Side-chain recognition between a minibinder and a PadR family regulator

The target is a PadR family transcriptional regulator from Actinomycetes, possibly a single domain of it. The site spans helices, strands and loops, and mixes aromatic rings with glycines and basic side chains.

Target sequence: MDETEWSSGWLRAVLPLVSLSILARGEAHGYVILRTLGSLGFGSVKGGTLYPFLARQQELGLVDHRWEIDSPGPARKVFWLTDRGRREFERLASEWRRLNTTVASALSHPTSEMEKK

Starting minibinder, 91 residues: GLSPEEREDLIDYLYMRVSDIYYFIRELRPRIRDPRDRRIVNEAFALAARAMVALERGDLATAERLLRRIRRRMRDLSPDQYRIYSRILDD

Co-folded model of the target and the binder:
Amino acid sequence: MDETEWSSGWLRAVLPLVSLSILARGEAHGYVILRTLGSLGFGSVKGGTLYPFLARQQELGLVDHRWEIDSPGPARKVFWLTDRGRREFERLASEWRRLNTTVASALSHPTSEMEKK
Amino acid sequence: GLSPEEREDLIDYLYMRVSDIYYFIRELRPRIRDPRDRRIVNEAFALAARAMVALERGDLATAERLLRRIRRRMRDLSPDQYRIYSRILDD
């Protein structure tokens, strides 16, 4: 299993965007969200980080939940993105694209260009 | 035994299960009127919080022991309350 370890600062910054992106595609149990993060390269994100994050998104009205009890086994919490959560996801995605472009530009123009100016 | 990766997967799985128990109790306990049932549920709530801390430390043995205590304590609930709370517990 190939797991890339990201620094905690990077993970904390992108976790809102990536987690909401998973829910933008459909509702999911918390454990499914966690496993999906792992398959996307965020396997260092653990349940102790994800579940409190989802609870905070609920408090902000960005995510909602129900208890799924009609399936075999114990009841499970199912999460989905509210309309407000979808708008926040789209805002974060737009900001990320701009940030990514800005950082990439900075990384491709090193000290030698600064010295000439 | 368990490989390091299998151990991490189990810790993650149990953490999410205990978190589901914790938040289920948090949502429903304000609705309990019977003082005995409320005391039982409050105790289970504290045990769930402790189990999450144990799992954050990688302490599977403590977490599993605390989960067994939660299940045992929940069986003391009145029948109406037990029917509700048993839905979040493992079989």

The binder meets this site mainly through helix 1, with further contacts from helix 4. All structures and outcomes here are computed predictions, untested by experiment. Each candidate is a mutation of the incumbent, the best design so far.

1. D9E lengthens the binder's Asp9, a helix 1 residue that forms a salt bridge with the target's Arg35. Predicted binding is about the same, and the incumbent stays. Glu9 holds no steady target contact, which suggests that this bridge contributes little.

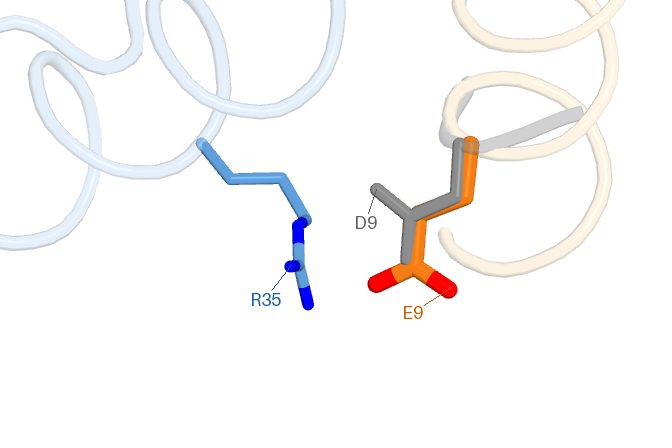
D9E beside the target's Arg35, with the old side chain gray, the new one orange and the target residue blue. These views use one predicted model apiece and draw its polar contacts as dashes; the text goes by what most predictions agree on, which may be fewer bonds.

2. Y23D replaces a helix 1 tyrosine that rests against the target's Tyr51 and Ala55. The mutation is predicted to improve binding and is carried forward. Asp23 lies against the target's Trp67 and Lys77, forming a salt bridge with the lysine, so charge pairing is a likely reason. Elsewhere, the binder's Asp12 shifts its packing from target Leu34 to Lys46, binder Met16 reaches Leu34, and binder Tyr13 leaves target Tyr31.

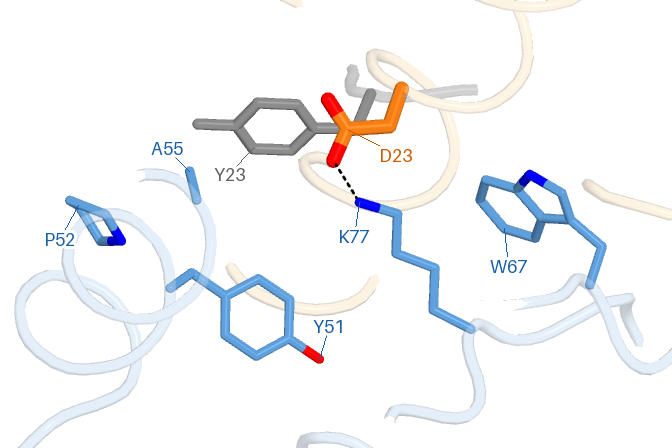
Y23D with the target's Tyr51, Ala55, Trp67 and Lys77.

3. I88V shortens the binder's Ile88, which sits in helix 4 against the target's Trp67 and Ala75. This is predicted to impair binding, and isoleucine stays. Valine only grazes those residues and the target's Pro74. Looser packing may contribute, although contact alone need not decide the result at this position.

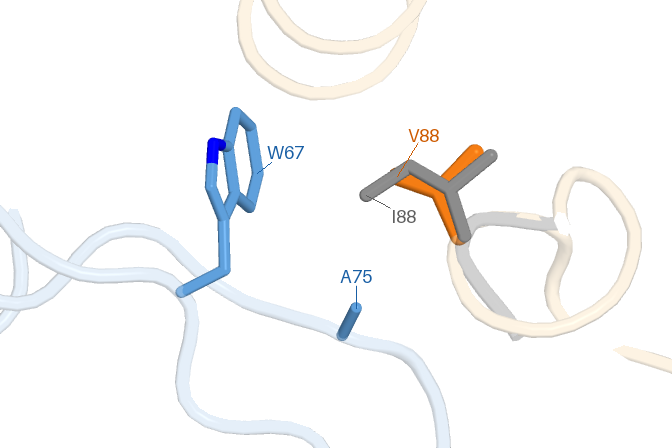
I88V with the target's Trp67 and Ala75.

4. I88L keeps the size of the side chain touching the target's Trp67 and Ala75 but moves its branch point. The mutation is predicted to impair binding severely and is dropped. The binder can no longer be placed reliably on the target, so there are no contacts to explain why an isomer costs so much.

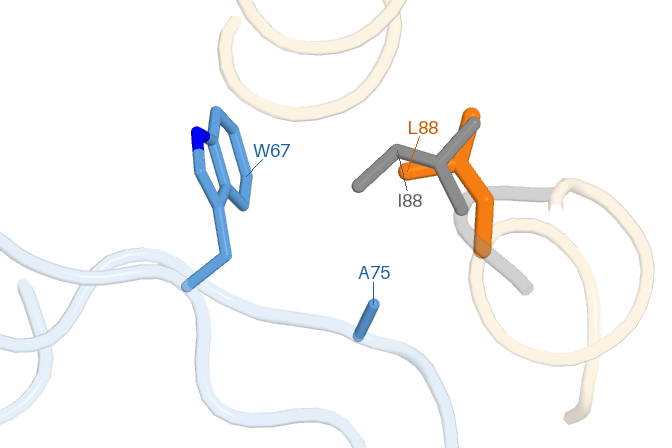
I88L with the target's Trp67 and Ala75.

5. F24R puts a flexible cation in place of the binder's Phe24, whose ring extends from helix 1 to the target's Trp67. A large impairment of binding is predicted, and the incumbent stands. No dependable bound arrangement emerges. Loss of the aromatic contact is a plausible cause, but cannot be separated from the added charge.

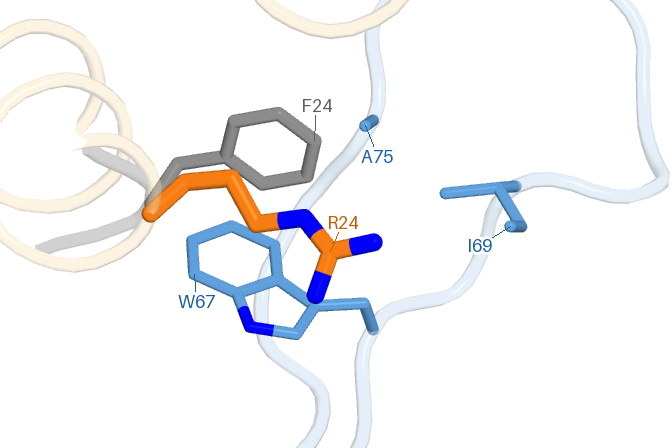
F24R with the target's Trp67, Ile69 and Ala75.

6. D23W substitutes a bulky ring for the binder's Asp23, which touches the target's Trp67 and pairs with Lys77. It is predicted to impair binding and is not kept. Trp23 contacts the target's Ala55 and Trp67, apparently a poor exchange for the salt bridge. Packing also lapses between binder Met16 and target Leu34, and between binder Glu27 and Trp67.

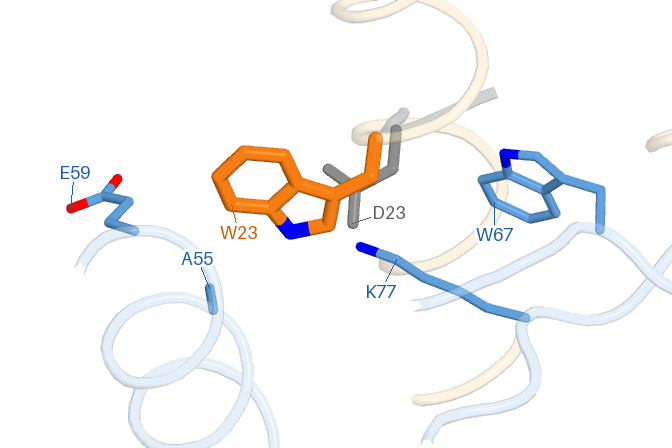
D23W with the target's Ala55, Glu59, Trp67 and Lys77.

7. M16I alters a helix 1 methionine lying among the target's Tyr31, Leu34, Gly47 and Tyr51. Binding is predicted to improve, and this candidate becomes the incumbent. Ile16 trades Gly47 for the target's Gly30 and keeps the other partners. The binder's Asp12 regains packing with target Leu34 and a salt bridge to Lys46, while binder Tyr13 returns to Tyr31. A compact, less flexible hydrophobic side chain may seat this stretch of helix better.

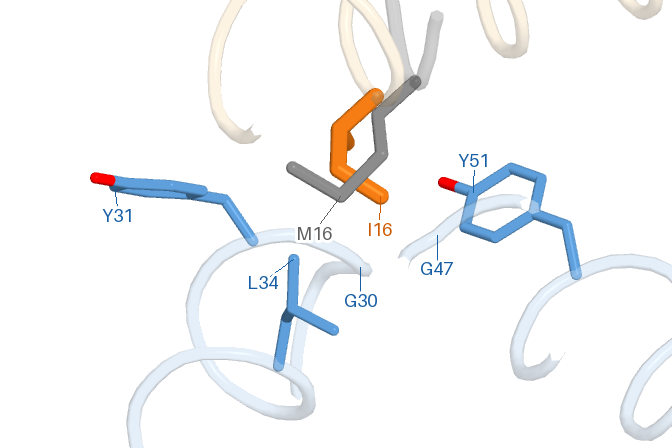
M16I among the target's Gly30, Tyr31, Leu34, Gly47 and Tyr51.

8. Y13E exchanges the helix 1 tyrosine that leans on the target's Tyr31 for an acid. The change is predicted to impair binding, so Tyr13 remains. Glu13 still touches Tyr31 and adds a hydrogen bond to it, but binder Ile16 loses target Gly30, and binder Asp20 loses its hydrogen bond to the backbone of target Lys77. The local gain seems too small to offset these losses.

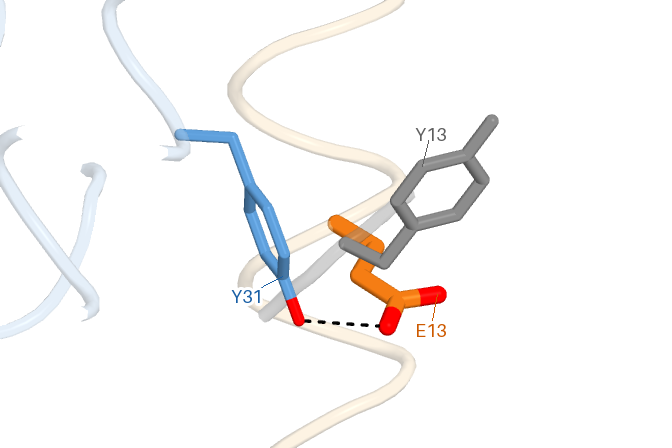
Y13E beside the target's Tyr31.

9. I88M places an unbranched chain where the binder's Ile88 meets the target's Trp67 and Ala75. Predicted binding is essentially unchanged, and the incumbent is retained. Met88 contacts the same residues, perhaps because it can flex to fit their surface.

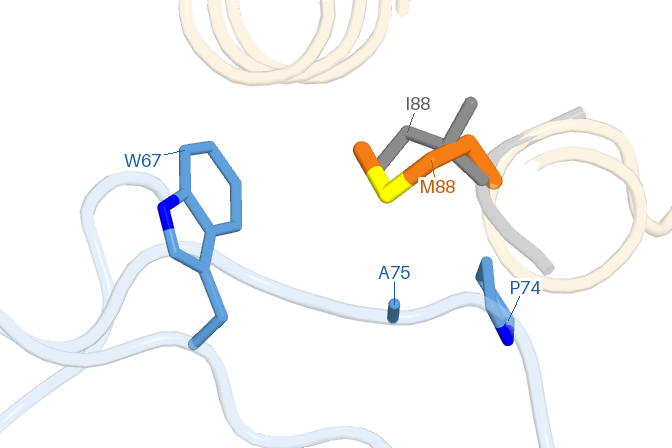
I88M with the target's Trp67, Pro74 and Ala75.

10. D23Y restores the starting tyrosine in place of the binder's Asp23, the neighbor of target Trp67 and charge partner of Lys77. The reversal is predicted to impair binding and is discarded. Tyr23 rests on the target's Tyr51 and Trp67 without a salt bridge, supporting the inference that charge matters here, with Ile16 in the binder as well.

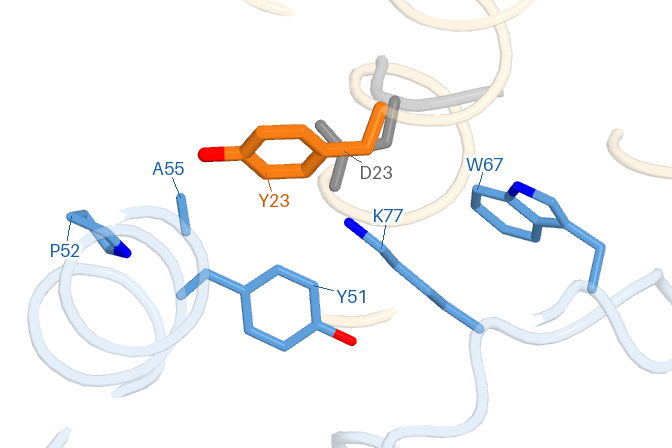
D23Y with the target's Tyr51, Ala55, Trp67 and Lys77.

11. D23W, now in a binder carrying Ile16, again removes the aspartate that contacts the target's Trp67 and Lys77. Once more it is predicted to impair binding, and Asp23 stays. Tryptophan touches only Trp67. In neither setting does a larger ring appear to make up for the ion pair.

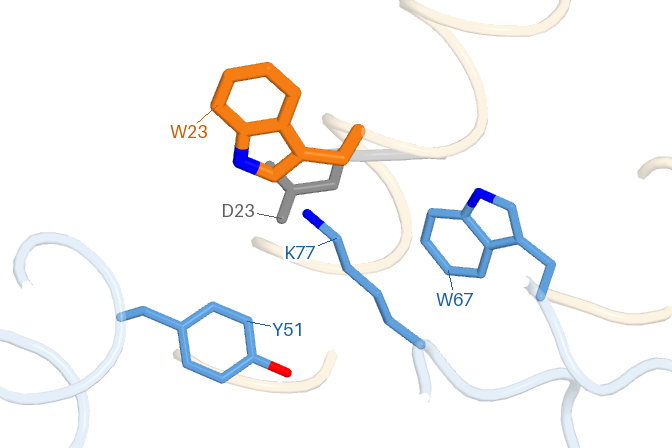
D23W with the target's Tyr51, Trp67 and Lys77.

12. E27L replaces a helix 1 glutamate that hydrogen bonds to the target's His65 and Trp67 and also lies against the latter. Impaired binding is predicted, and the mutation is set aside. Leu27 makes only glancing contact with Trp67. Its hydrocarbon side chain cannot accept hydrogen bonds from ring NH groups, which probably accounts for the loss.

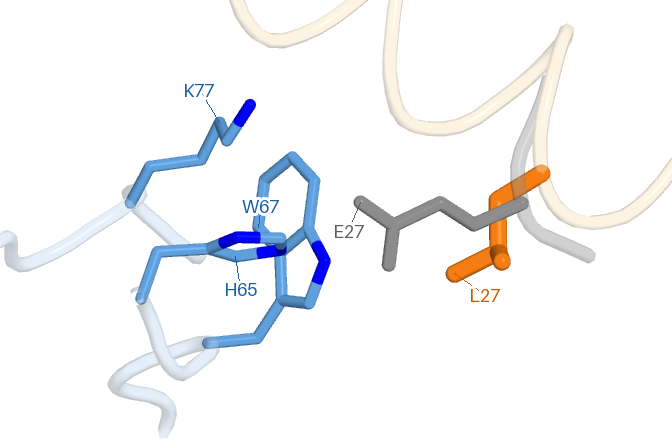
E27L with the target's His65, Trp67 and Lys77.

13. I88Q introduces a neutral amide where the binder's Ile88 touches the target's Trp67 and Ala75. Binding is predicted to stay about level, so the incumbent holds. Gln88 has no lasting target contact, and the binder shifts. Its Ile16, Asp20 and Ile21 gain packing with the target's Gly47, Arg76 and Pro74, respectively, while its Asp12, Arg17 and Asp20 lose their respective interactions with Lys46, Pro74 and Trp67. These gains and losses may roughly cancel.

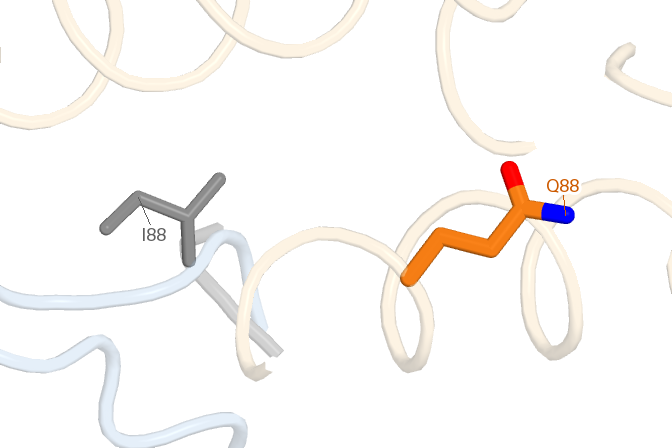
I88Q with the old binder laid onto the new pose and no target residue near enough to draw.

14. E5L changes a glutamate early in helix 1 that only brushes the target's Met1. It has no clear effect on predicted binding and is not adopted. Leu5 finds no regular partner, as might be expected at the margin of the interface.

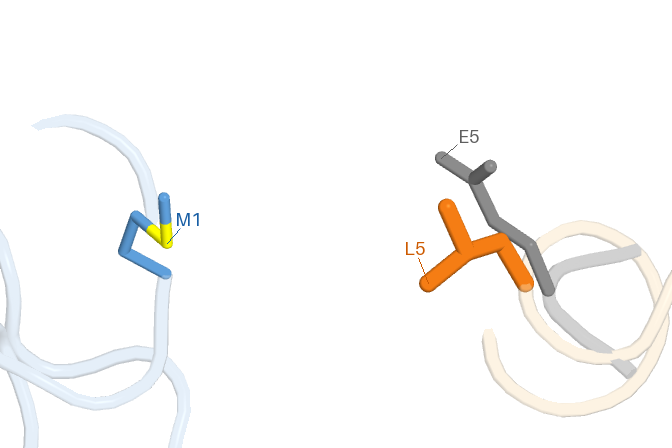
E5L near the target's Met1.

15. S19A removes the hydroxyl from the binder's Ser19, which faces the target's Tyr51 from helix 1. This mutation is predicted to improve binding and joins the incumbent. Ala19 touches the same tyrosine, so the contacts alone do not explain the gain. Alanine favors helices and has no hydroxyl to desolvate against a ring, and either property could help.

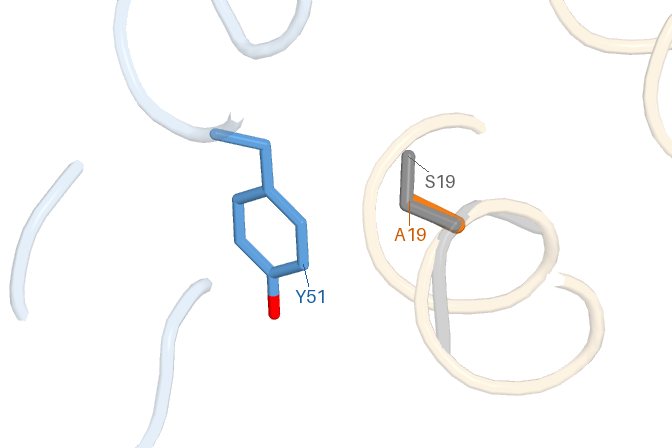
S19A beside the target's Tyr51.

16. R17K keeps the charge of a helix 1 arginine that lies along the target's Pro74. Predicted binding hardly moves, and arginine is retained. Lys17 scarcely reaches Pro74, while binder Asp20 gains a hydrogen bond to target His29. The proline contact may be minor, or the new bond may compensate.

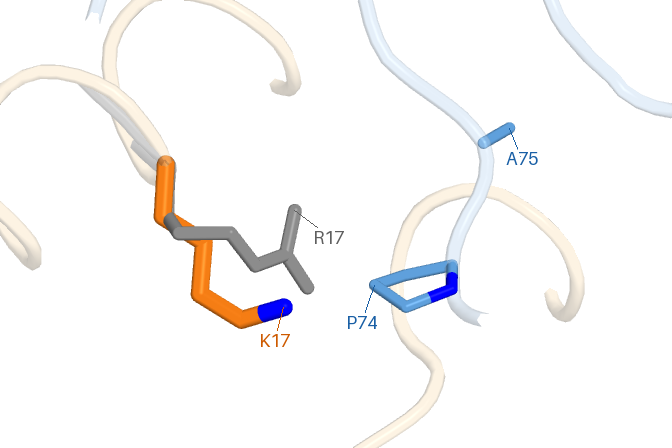
R17K with the target's Pro74 and Ala75.

17. I88E brings a negative charge to the helix 4 position that contacts the target's Trp67 and Ala75. It is predicted to impair binding and is rejected. Glu88 makes no persistent contact, and the pose changes. Binder Asp12 exchanges its salt bridge to target Lys46 for packing and hydrogen bonds to the target's Gly47 backbone, while the backbone of binder Ala19 bonds to target Tyr51. The binder's Ile16 and Asp20 lose target Leu34 and Trp67, respectively. Since glutamine is tolerated, the charge is a likely cause.

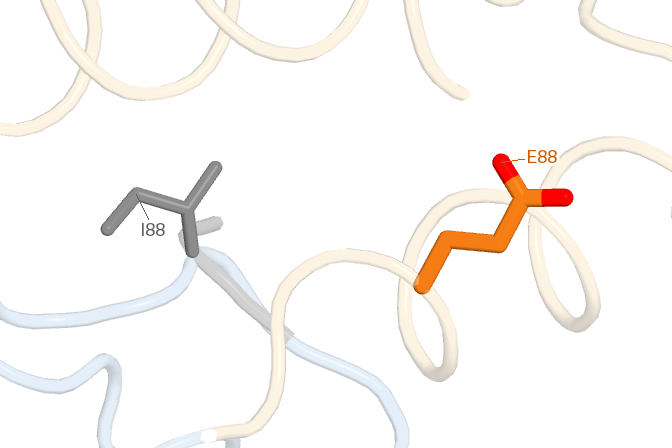
I88E with the old binder laid onto the new pose and no target residue close enough to show.

18. D91M makes the binder's terminal loop residue hydrophobic, replacing an aspartate with no steady target partner. The predicted effect on binding is neutral, and the incumbent stays. Met91 also remains unengaged, so its nonpolar surface apparently goes unused.

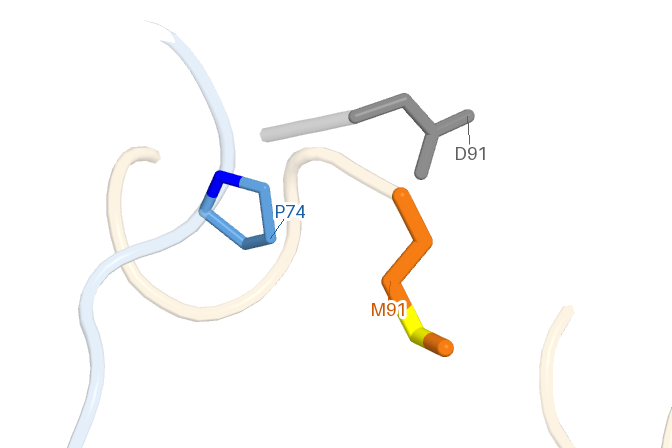
D91M near the target's Pro74.

19. D91E extends the same unengaged binder aspartate by a methylene group. Little change in binding is predicted, and Asp91 is kept. Glu91 skims the target's Gly73 and Pro74, probably too lightly to matter.

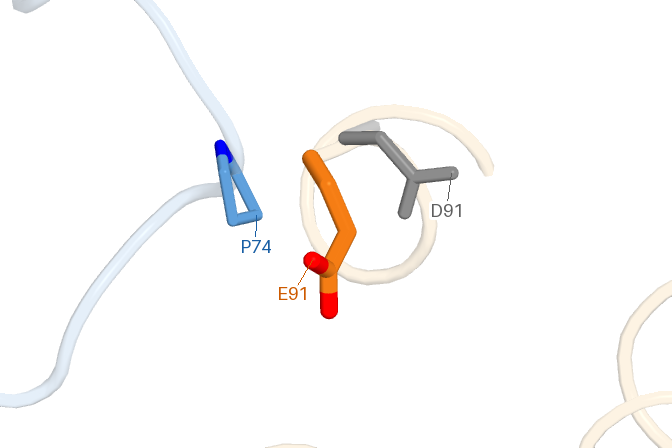
D91E near the target's Pro74.

The best design is candidate 15, which carries Y23D, M16I and S19A. It is predicted to bind far better than the starting design, and its interface is modelled with confidence.

Final sequence: GLSPEEREDLIDYLYIRVADIYDFIRELRPRIRDPRDRRIVNEAFALAARAMVALERGDLATAERLLRRIRRRMRDLSPDQYRIYSRILDD

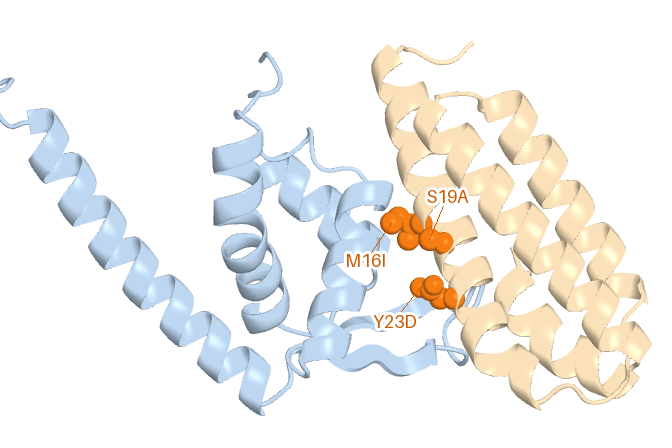
The final complex, with the target pale blue, the binder pale orange and the side chains that differ from the start as orange spheres.

The predictions favor a binder whose helix 1 presents nonpolar surface to the target's helices. Isoleucine at binder position 16 fits among the target's Gly30, Tyr31, Leu34 and Tyr51, alanine at 19 suits Tyr51, and tyrosine at 13 serves Tyr31 better than glutamate does. Toward the target's strands, they favor a ring flanked by acids: the binder's Phe24 against Trp67, its Asp23 paired with Lys77, and its Glu27 hydrogen bonded to His65 and Trp67. The binder's Asp12, Asp20 and Arg87 also make polar contacts, though no mutation tests them.

In helix 4, isoleucine or methionine at 88 maintains contact with the target's Trp67 and Ala75, and glutamine is tolerated with a shifted pose. The predictions disfavor arginine at 24 and leucine at 88 most strongly, followed by large aromatics at 23, leucine at 27, glutamate at 13, and valine or glutamate at 88. The mutations tried at binder positions 5, 9, 17 and 91 make little predicted difference.